The target is a carboxypeptidase regulatory-like domain-containing protein from Acidobacteriota, possibly represented here by a single domain. Its site combines a long, largely hydrophobic N-terminal helix with neighboring strands that expose both polar and nonpolar side chains.

Target sequence: MTMKRLLRTLRTALTVTALLVPATLLLHPAHAAGQAATFRSVTGDVTSKGGAKVKGAVVHLKDTKSLSQRSYITADDGQFKFGQLSTGTDYEVWADLNGEKSAVKTLSSFDNKNAMEISLKMPN

The binder is a 64-residue minibinder with two helices, and its starting sequence is: SDKEEAISLLQKIQENLDLAMSNIKVAKAGTSSGRKRRTYSEALRTLSGLAKEARRIIMEVIAA

Predicted complex (target, then binder):
């Protein structure tokens, strides 16, 4: 498969999966309506102990109430992003690379910030 | 570049899959219908498999 064909396939898949998010949210219309006005986001980076950006780290985001987890894999920029976070729950965020884990950061439901920025430092 | 665009698209696809699964988990917790719960569980298995494949492909593209 050529790179151009791969990109075309990925754009199609993105369109399909992008429609899936609002469709599954409508499974609970009353729940969806209650949450539509109160979303947060978090962005950040993963760095080594020496301060270098960490590629290939898996950043985990755990909803402490539902225990649902989301993940984001850092690319060359070492950055991650999670959107559509609830303001009504605490989240735990950490990075994992080759079995080594960063300290867990807590995103408190009592924080007034809608857009949060954090840095995850790997132990090595 | 085409490599960077592929990684970006895959990241967005994987994020959408994770969000859809989270929505389905909430729906499953909120219903007592055995049929609906089974349908949600089947959807979760399918989406989980797709998300795993997306992560595998991202790692391969990054390593290339």
């Amino acid at each position: 498969m050529t790179m151009k064909r791969l990109l075309r396939t990925l754009r199609t898949a993105l369109t399909v999966t992008a429609l899936l998010v609002p469709a599954t949210l409508l499974l609970h219309p009353a729940h969806a309506a209650g949450q539509a006005a109160t979303f947060r986001s978090v962005t950040g980076d993963v760095t080594s102990k020496g301060g270098a950006k960490v590629k290939g780290a898996v950043v985990h985001l755990k909803d402490t109430k539902s225990l649902s987890q989301r993940s984001y894999i850092t690319a060359d920029d070492g950055q991650f992003k999670f959107g559509q976070l609830s303001t009504g729950t605490d989240y735990e965020v950490w990075a994992d690379l080759n079995g080594e884990k960063s300290a867990v950061k807590t995103l408190s439901s009592f924080d007034n910030k809608n857009a949060m920025e954090i840095s995850l430092k790997m132990p090595n | 570049s085409d490599k960077e665009e592929a990684i970006s698209l895959l990241q967005k696809i994987q994020e959408n899959l994770d969000l859809a699964m989270s929505n389905i988990k909430v729906a499953k917790a909120g219903t007592s219908s055995g049929r609906k719960r089974r349908t949600y569980s089947e959807a979760l298995r399918t989406l989980s498999g797709l998300a795993k494949e997306a992560r595998r492909i991202i790692m391969e593209v990054i390593a290339a």

All structures and binding outcomes described here are computed, and none is measured. Each variant is built on and compared with the baseline, the best design up to that point.

## Variant 1: position 15

Proline goes in place of Glu15, a residue of the binder's first helix that only grazes target Tyr72 and Lys81. The predicted effect is to reduce binding, and the starting design remains the baseline. The variant cannot be placed reliably on the target. Proline lacks the backbone NH needed for helical hydrogen bonding, so it probably distorts the helix.

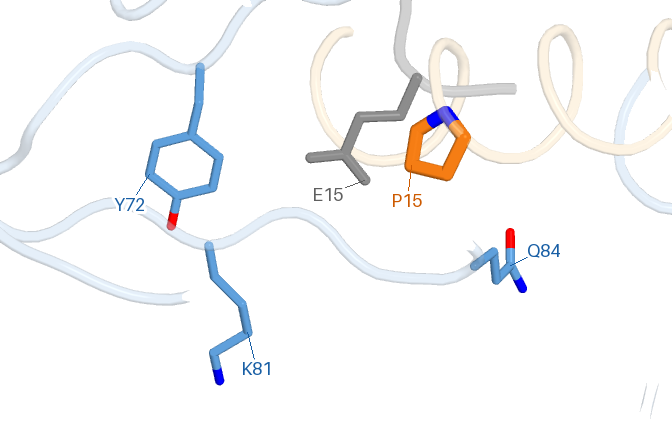
Proline (orange) in place of binder Glu15 (gray), with target Tyr72, Lys81 and Gln84 in blue. Only one of the repeated predictions is pictured each time, with dashes for its possible hydrogen bonds; the text goes by what most predictions agree on, which may be fewer bonds.

## Variant 2: position 58

Leucine goes in place of Ile58, which rests against target Ile73 from the binder's second helix. This change is predicted to enhance affinity and is carried forward. Leu58 lies against target Ser71, binder Asp18 gains a salt bridge to target Arg70, and binder Arg55 gains hydrogen bonds to target His60 and Gln69. The first helix meanwhile loses hydrogen bonds to target Ser71 and Ile73. Leucine branches farther from the backbone than isoleucine, which may let the second helix settle better against the strands.

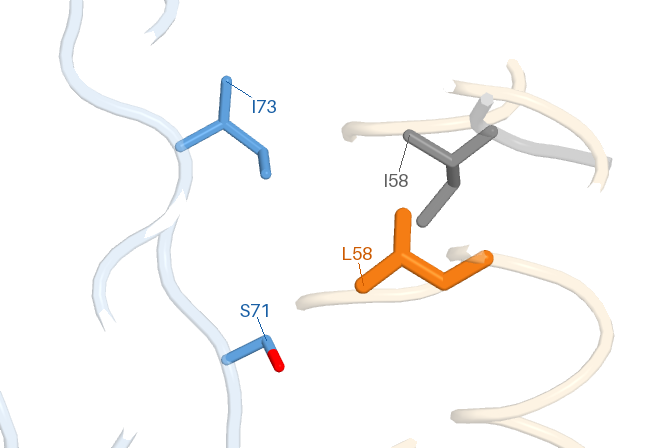
Leucine in place of binder Ile58, with target Ser71 and Ile73.

## Variant 3: position 2

Near its N-terminus, the binder takes glutamate in place of Asp2, which contacts target Met3 and Leu7. The variant probably binds about as strongly as the baseline and is not adopted. Glu2 keeps the same charge and partners, so its extra length appears to add little.

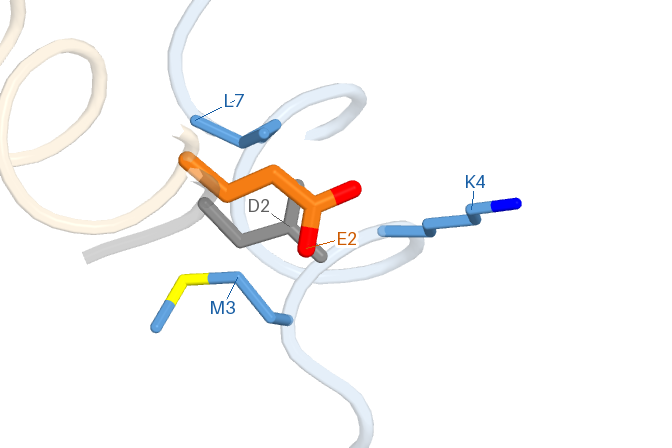
Glutamate in place of binder Asp2, with target Met3, Lys4 and Leu7.

## Variant 4: positions 9, 11 and 47

This variant has phenylalanine in place of Leu9, isoleucine in place of Gln11 and methionine in place of Leu47. In the baseline, Leu9 sits against target Leu10 and Arg11, Gln11 skims target Ser71, Tyr72 and Ile73, and Leu47, on the second helix, just reaches target Leu20.

Predicted binding is severely impaired, and the changes are discarded. No reliable bound arrangement emerges. The phenyl ring may crowd the target helix, and an isoleucine side chain cannot hydrogen-bond, but the loss cannot be assigned to any single change.

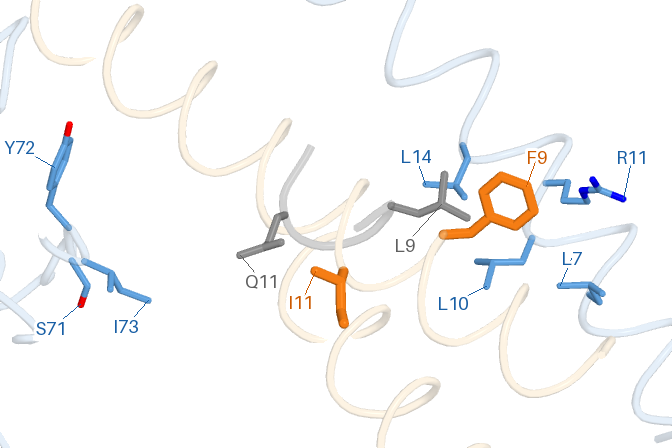
Phenylalanine in place of binder Leu9 and isoleucine in place of binder Gln11, with target residues including Leu10, Arg11, Tyr72 and Ile73.

## Variant 5: position 59

The second helix takes leucine in place of Met59, which contacts target His60. Binding is expected to stay level with the baseline, which is retained. Leu59 only brushes target Val58, His60 and Ser71, while binder Arg55 gains contact with target Arg70. The methionine's packing seems dispensable.

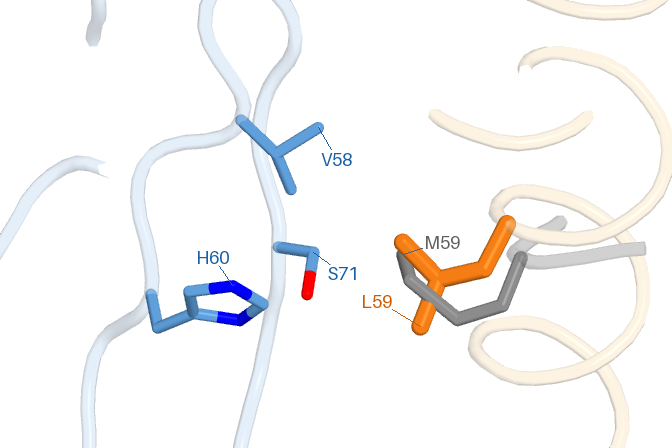
Leucine in place of binder Met59, with target Val58, His60 and Ser71.

## Variant 6: position 4

Aspartate goes in place of Glu4, early in the first helix, where the baseline makes no persistent target contact. The computation predicts unchanged binding, and the change is not kept. Asp4 also lacks a steady partner and carries the same charge, which likely explains the result.

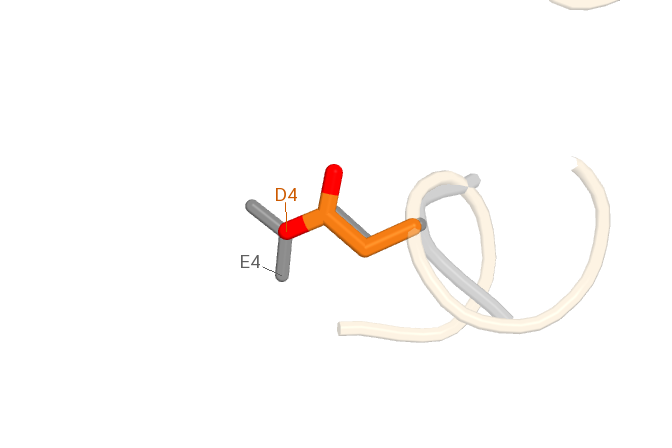
Aspartate in place of binder Glu4, with no target residue near enough to be shown.

## Variant 7: position 18

Glutamine goes in place of Asp18, a first-helix residue that lies against target Arg70 and forms a salt bridge with it. The predicted effect on binding is a large improvement, and this variant becomes the baseline.

Gln18 hydrogen-bonds to target Arg70 and also contacts target Gln84. Binder Ser22 gains a hydrogen bond to that same glutamine, and binder Gln11 recovers its bond to the backbone of target Ile73. Glutamine is longer than aspartate and better suited to a helix, so it may seat this stretch well enough to outweigh the lost salt bridge.

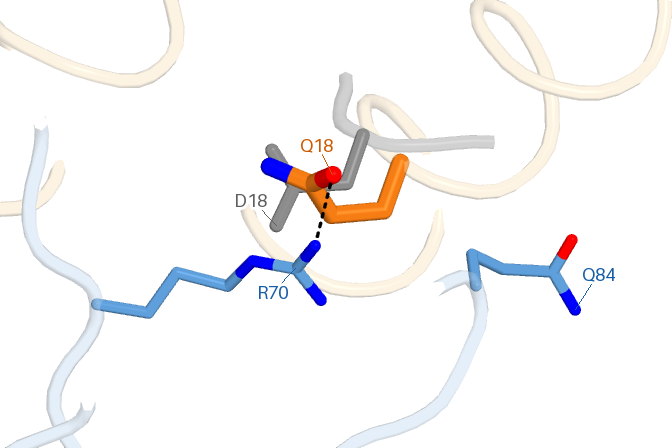
Glutamine in place of binder Asp18, with target Arg70 and Gln84.

## Variant 8: positions 14, 59 and 62

The changes are aspartate in place of Gln14, leucine in place of Met59 and asparagine in place of Ile62. In the baseline, Gln14 lightly touches target Ser71, Met59 now rests on target Val58, and Ile62 contacts target Val58 and Ile73. Together the changes are predicted to enhance affinity, and all three are carried forward.

Asp14 forms a salt bridge with target Arg70, which loses its hydrogen bond to binder Gln18. Leu59 makes only glancing contacts, Asn62 stays against target Ile73, and binder Gln11 gains packing with target Tyr72. The new charge pair is a plausible contributor, especially as Leu59 alone is neutral in an earlier baseline, but no variant isolates it.

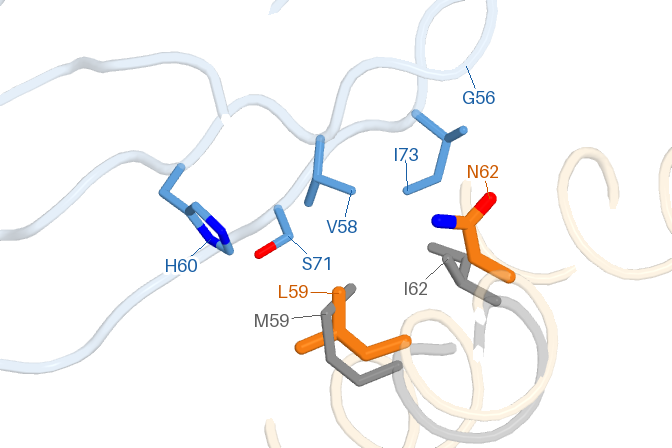
Asparagine in place of binder Ile62 and leucine in place of binder Met59, with target Gly56, Val58, His60, Ser71 and Ile73.

## Variant 9: positions 19, 55 and 62

This variant has lysine in place of Leu19, aspartate in place of Arg55 and alanine in place of Asn62. Leu19 contacts target Val21 and Gln84, Arg55 hydrogen-bonds to target His60, Gln69 and Ser71, and Asn62 touches target Ile73. The variant probably binds as strongly as the baseline, which stands.

Lys19 and Ala62 keep their predecessors' partners. Asp55 gives up target His60 and Gln69 but stays against target Arg70 and bonds to the side chain and backbone of target Ser71. A negative charge near that arginine may compensate, although the three changes could also offset one another.

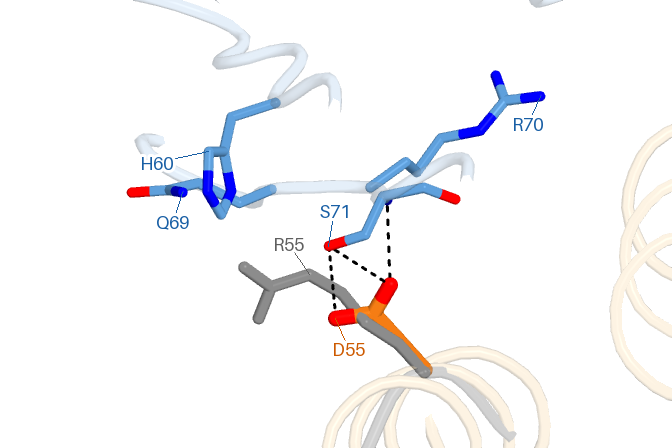
Aspartate in place of binder Arg55, with target His60, Gln69, Arg70 and Ser71.

## Variant 10: position 18

Histidine goes in place of Gln18, which lies against target Arg70 and Gln84. In terms of predicted binding, the variant is unchanged, and glutamine stays. His18 reaches the same partners, suggesting that another mostly neutral polar side chain of similar reach can serve here.

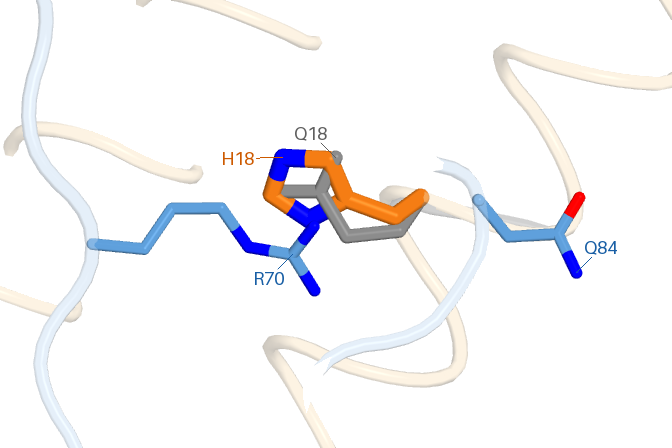
Histidine in place of binder Gln18, with target Arg70 and Gln84.

## Variant 11: position 15

Methionine goes in place of Glu15, which in this baseline forms a salt bridge with target Lys81. Binding is expected to remain level, and the change is set aside. Met15 has no lasting target contact, and a salt bridge from binder Asp2 to target Lys4 also disappears. These charge pairs may contribute little, as is common where water competes for them.

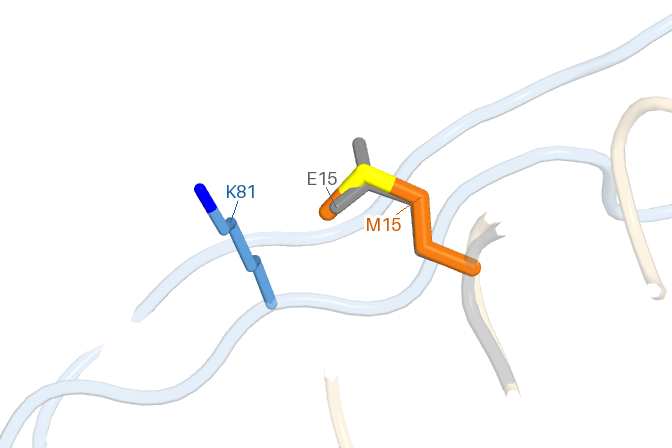
Methionine in place of binder Glu15, with target Lys81.

## Variant 12: position 29

At the end of the first helix, arginine goes in place of Ala29, which has no consistent target partner. The change is computed to leave binding as it is and is not adopted. Arg29 reaches target Thr38 with a hydrogen bond, whose benefit may be canceled by the cost of ordering a long, flexible side chain.

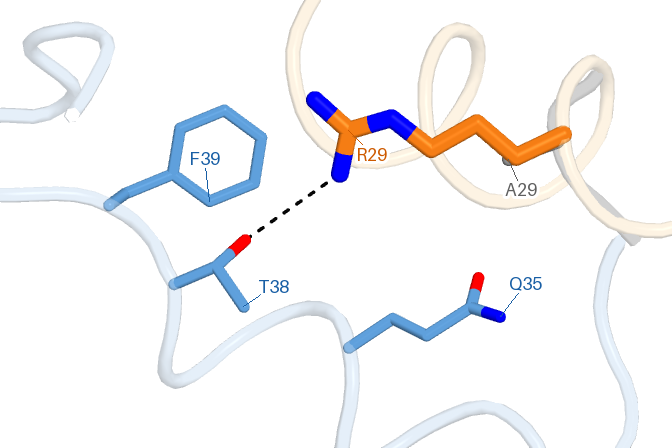
Arginine in place of binder Ala29, with target Gln35, Thr38 and Phe39.

## Variant 13: position 12

Leucine goes in place of Lys12, which leans on target Leu14 from the first helix. This does essentially nothing to predicted binding, and lysine stays. Leu12 keeps the contact, and binder Asn16 gains packing with target Ala18. The hydrocarbon portion of lysine probably already supplies what this spot needs.

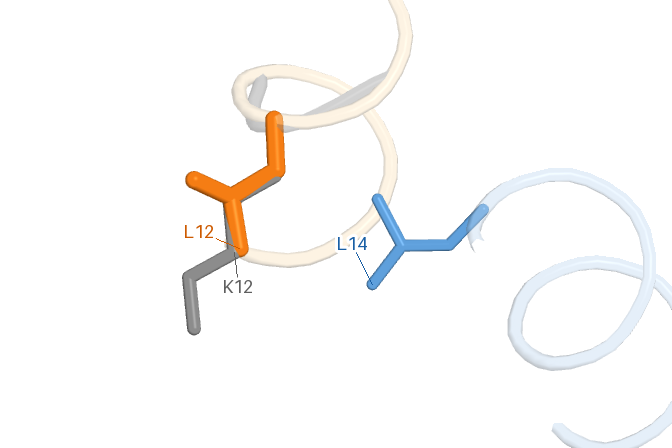
Leucine in place of binder Lys12, with target Leu14.

## Variant 14: position 22

The first helix takes threonine in place of Ser22, which touches target Phe39 and hydrogen-bonds to target Gln84. The change is predicted to preserve affinity, and the baseline is retained. Thr22 reproduces these interactions, presumably because it keeps the hydroxyl and there is room for its added methyl group.

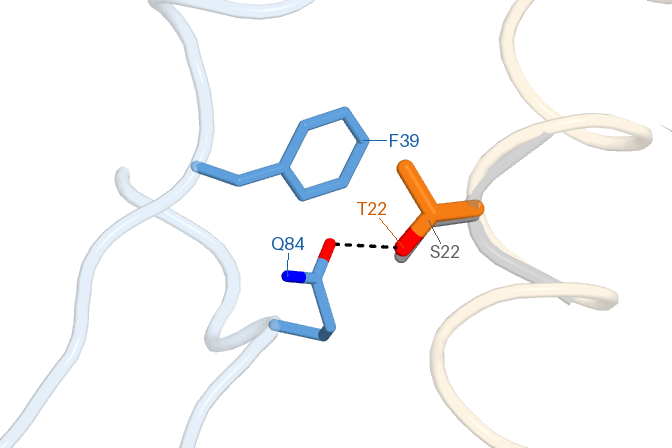
Threonine in place of binder Ser22, with target Phe39 and Gln84.

## Variant 15: position 15

Aspartate goes in place of Glu15, the binder's salt-bridge partner for target Lys81. The variant is expected to bind about as strongly and is not kept. The shorter Asp15 scarcely reaches the lysine. With both methionine and aspartate tolerated, the earlier loss with proline more likely reflects backbone disruption than a missing charge.

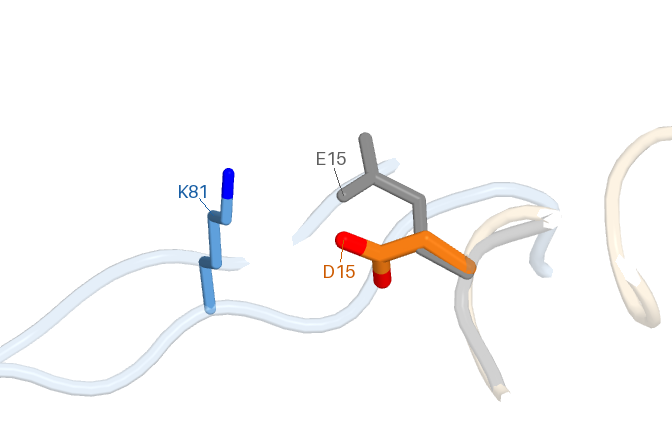
Aspartate in place of binder Glu15, with target Lys81.

## Variant 16: position 62

Near its C-terminus, the binder takes histidine in place of Asn62, which contacts target Ile73. Modeled binding is unchanged, and asparagine stays. His62 keeps that contact and adds a hydrogen bond to the backbone of target Gly56. The contacts do not explain why this brings no gain.

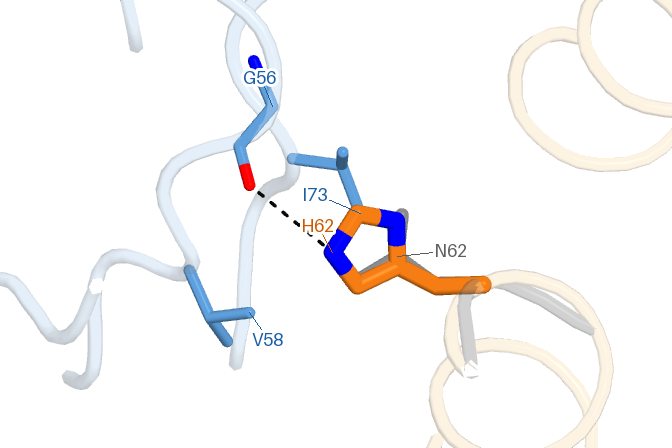
Histidine in place of binder Asn62, with target Gly56, Val58 and Ile73.

## Variant 17: position 6

Glycine goes in place of Ala6, a first-helix residue in marginal contact with target Met3, Leu7 and Leu10. Binding is expected to match the baseline, which stands. Gly6 still skims the target leucines. Although glycine tends to loosen helices, losing this lightly engaged methyl group seems to cost little.

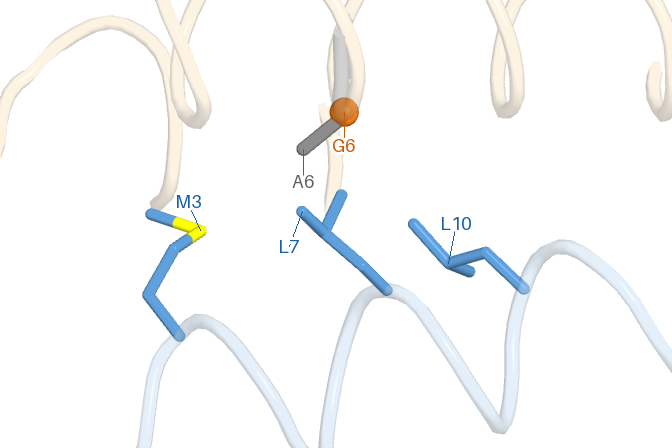
Glycine in place of binder Ala6, with target Met3, Leu7 and Leu10.

## Variant 18: position 24

Threonine goes in place of the binder's Ile24, which rests on the target's Thr24. The computation predicts no real difference in binding, and isoleucine is kept. The new threonine only grazes target Thr24 and Leu27. Binder Asn16 and Ala27 gain contacts with target Ala18 and His28, respectively, which may make up for the looser packing.

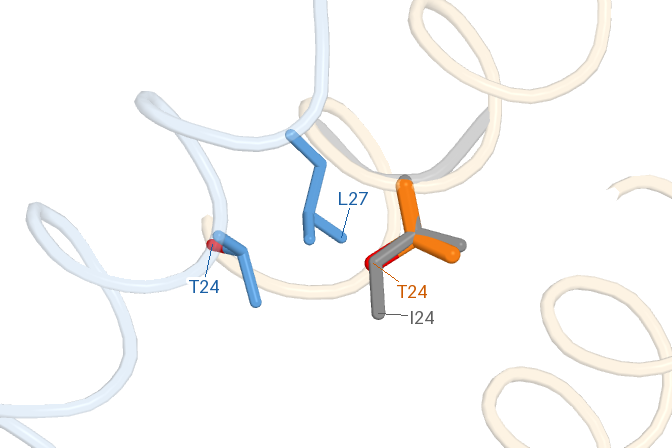
Threonine in place of binder Ile24, with target Thr24 and Leu27.

## Variant 19: position 16

Midway along the first helix, arginine goes in place of Asn16, which hydrogen-bonds to target Thr17 and touches target Val21. The predicted effect on binding is negligible, and the change is not adopted. Arg16 lies along target Leu14, Thr17, Ala18 and Val21, and its hydrogen bond goes to the backbone of target Leu14 instead. This appears to be an even trade.

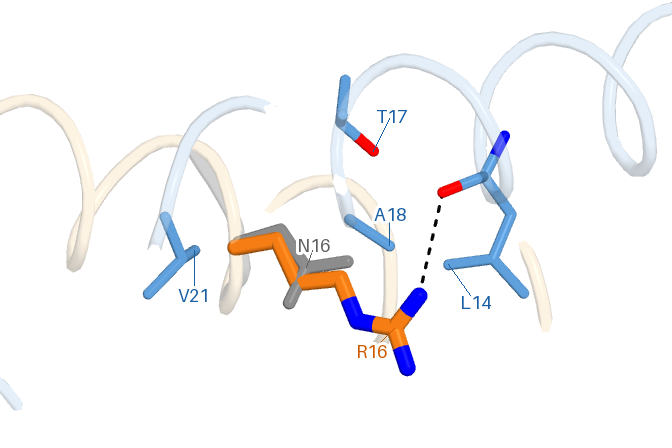
Arginine in place of binder Asn16, with target Leu14, Thr17, Ala18 and Val21.

## The final design and what the target favors

The best design overall is variant 8, which has a confidently modeled interface and is predicted to bind far better than the start. It carries aspartate in place of Gln14, glutamine in place of Asp18, leucine in place of both Ile58 and Met59, and asparagine in place of Ile62.

Final sequence: SDKEEAISLLQKIDENLQLAMSNIKVAKAGTSSGRKRRTYSEALRTLSGLAKEARRILLEVNAA

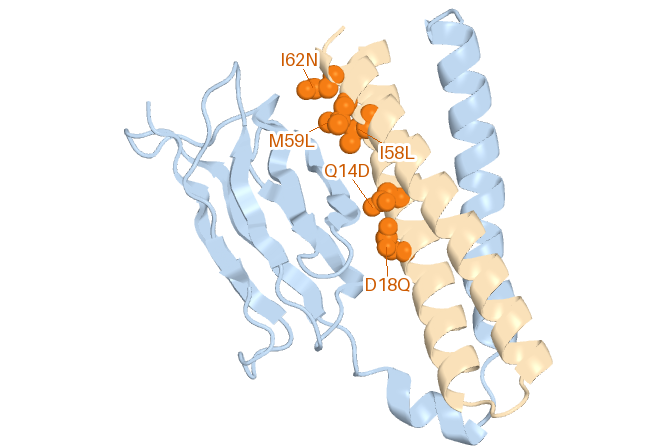
The final complex, with the target in pale blue, the binder in pale orange and the side chains that differ from the start as orange spheres.

The predictions favor an unbroken first helix that engages both parts of the site. Binder Leu9, Leu10, Ile13, Leu17, Ala20 and Ala27 form a nonpolar stripe along the target helix from its Leu10 to its Leu27, with hydrogen bonds from binder Asn16 and Asn23 alongside. The stripe's role is inferred from the structures, since none of its residues is changed alone.

Toward the target strands, the clearest preferences are at binder positions 18 and 58. Position 18 favors glutamine over aspartate, with histidine an equal substitute against target Arg70 and Gln84. Position 58 favors leucine over isoleucine beside target Ser71 and Ile73. The favored arrangement also has binder Gln11 bonded to the strand backbone, a small hydroxyl-bearing residue at position 22 facing target Gln84, and an acid at position 14 paired with target Arg70, although that acid is supported only as part of a combined change.

Binder positions 2, 4, 6, 12, 16, 24, 29, 59 and 62 accept the single changes tried, and an added hydrogen bond at the periphery does not by itself raise predicted affinity. Position 15 can do without its charge, but the predictions argue against proline there. They argue more strongly against combining Phe9, Ile11 and Met47 in the binder.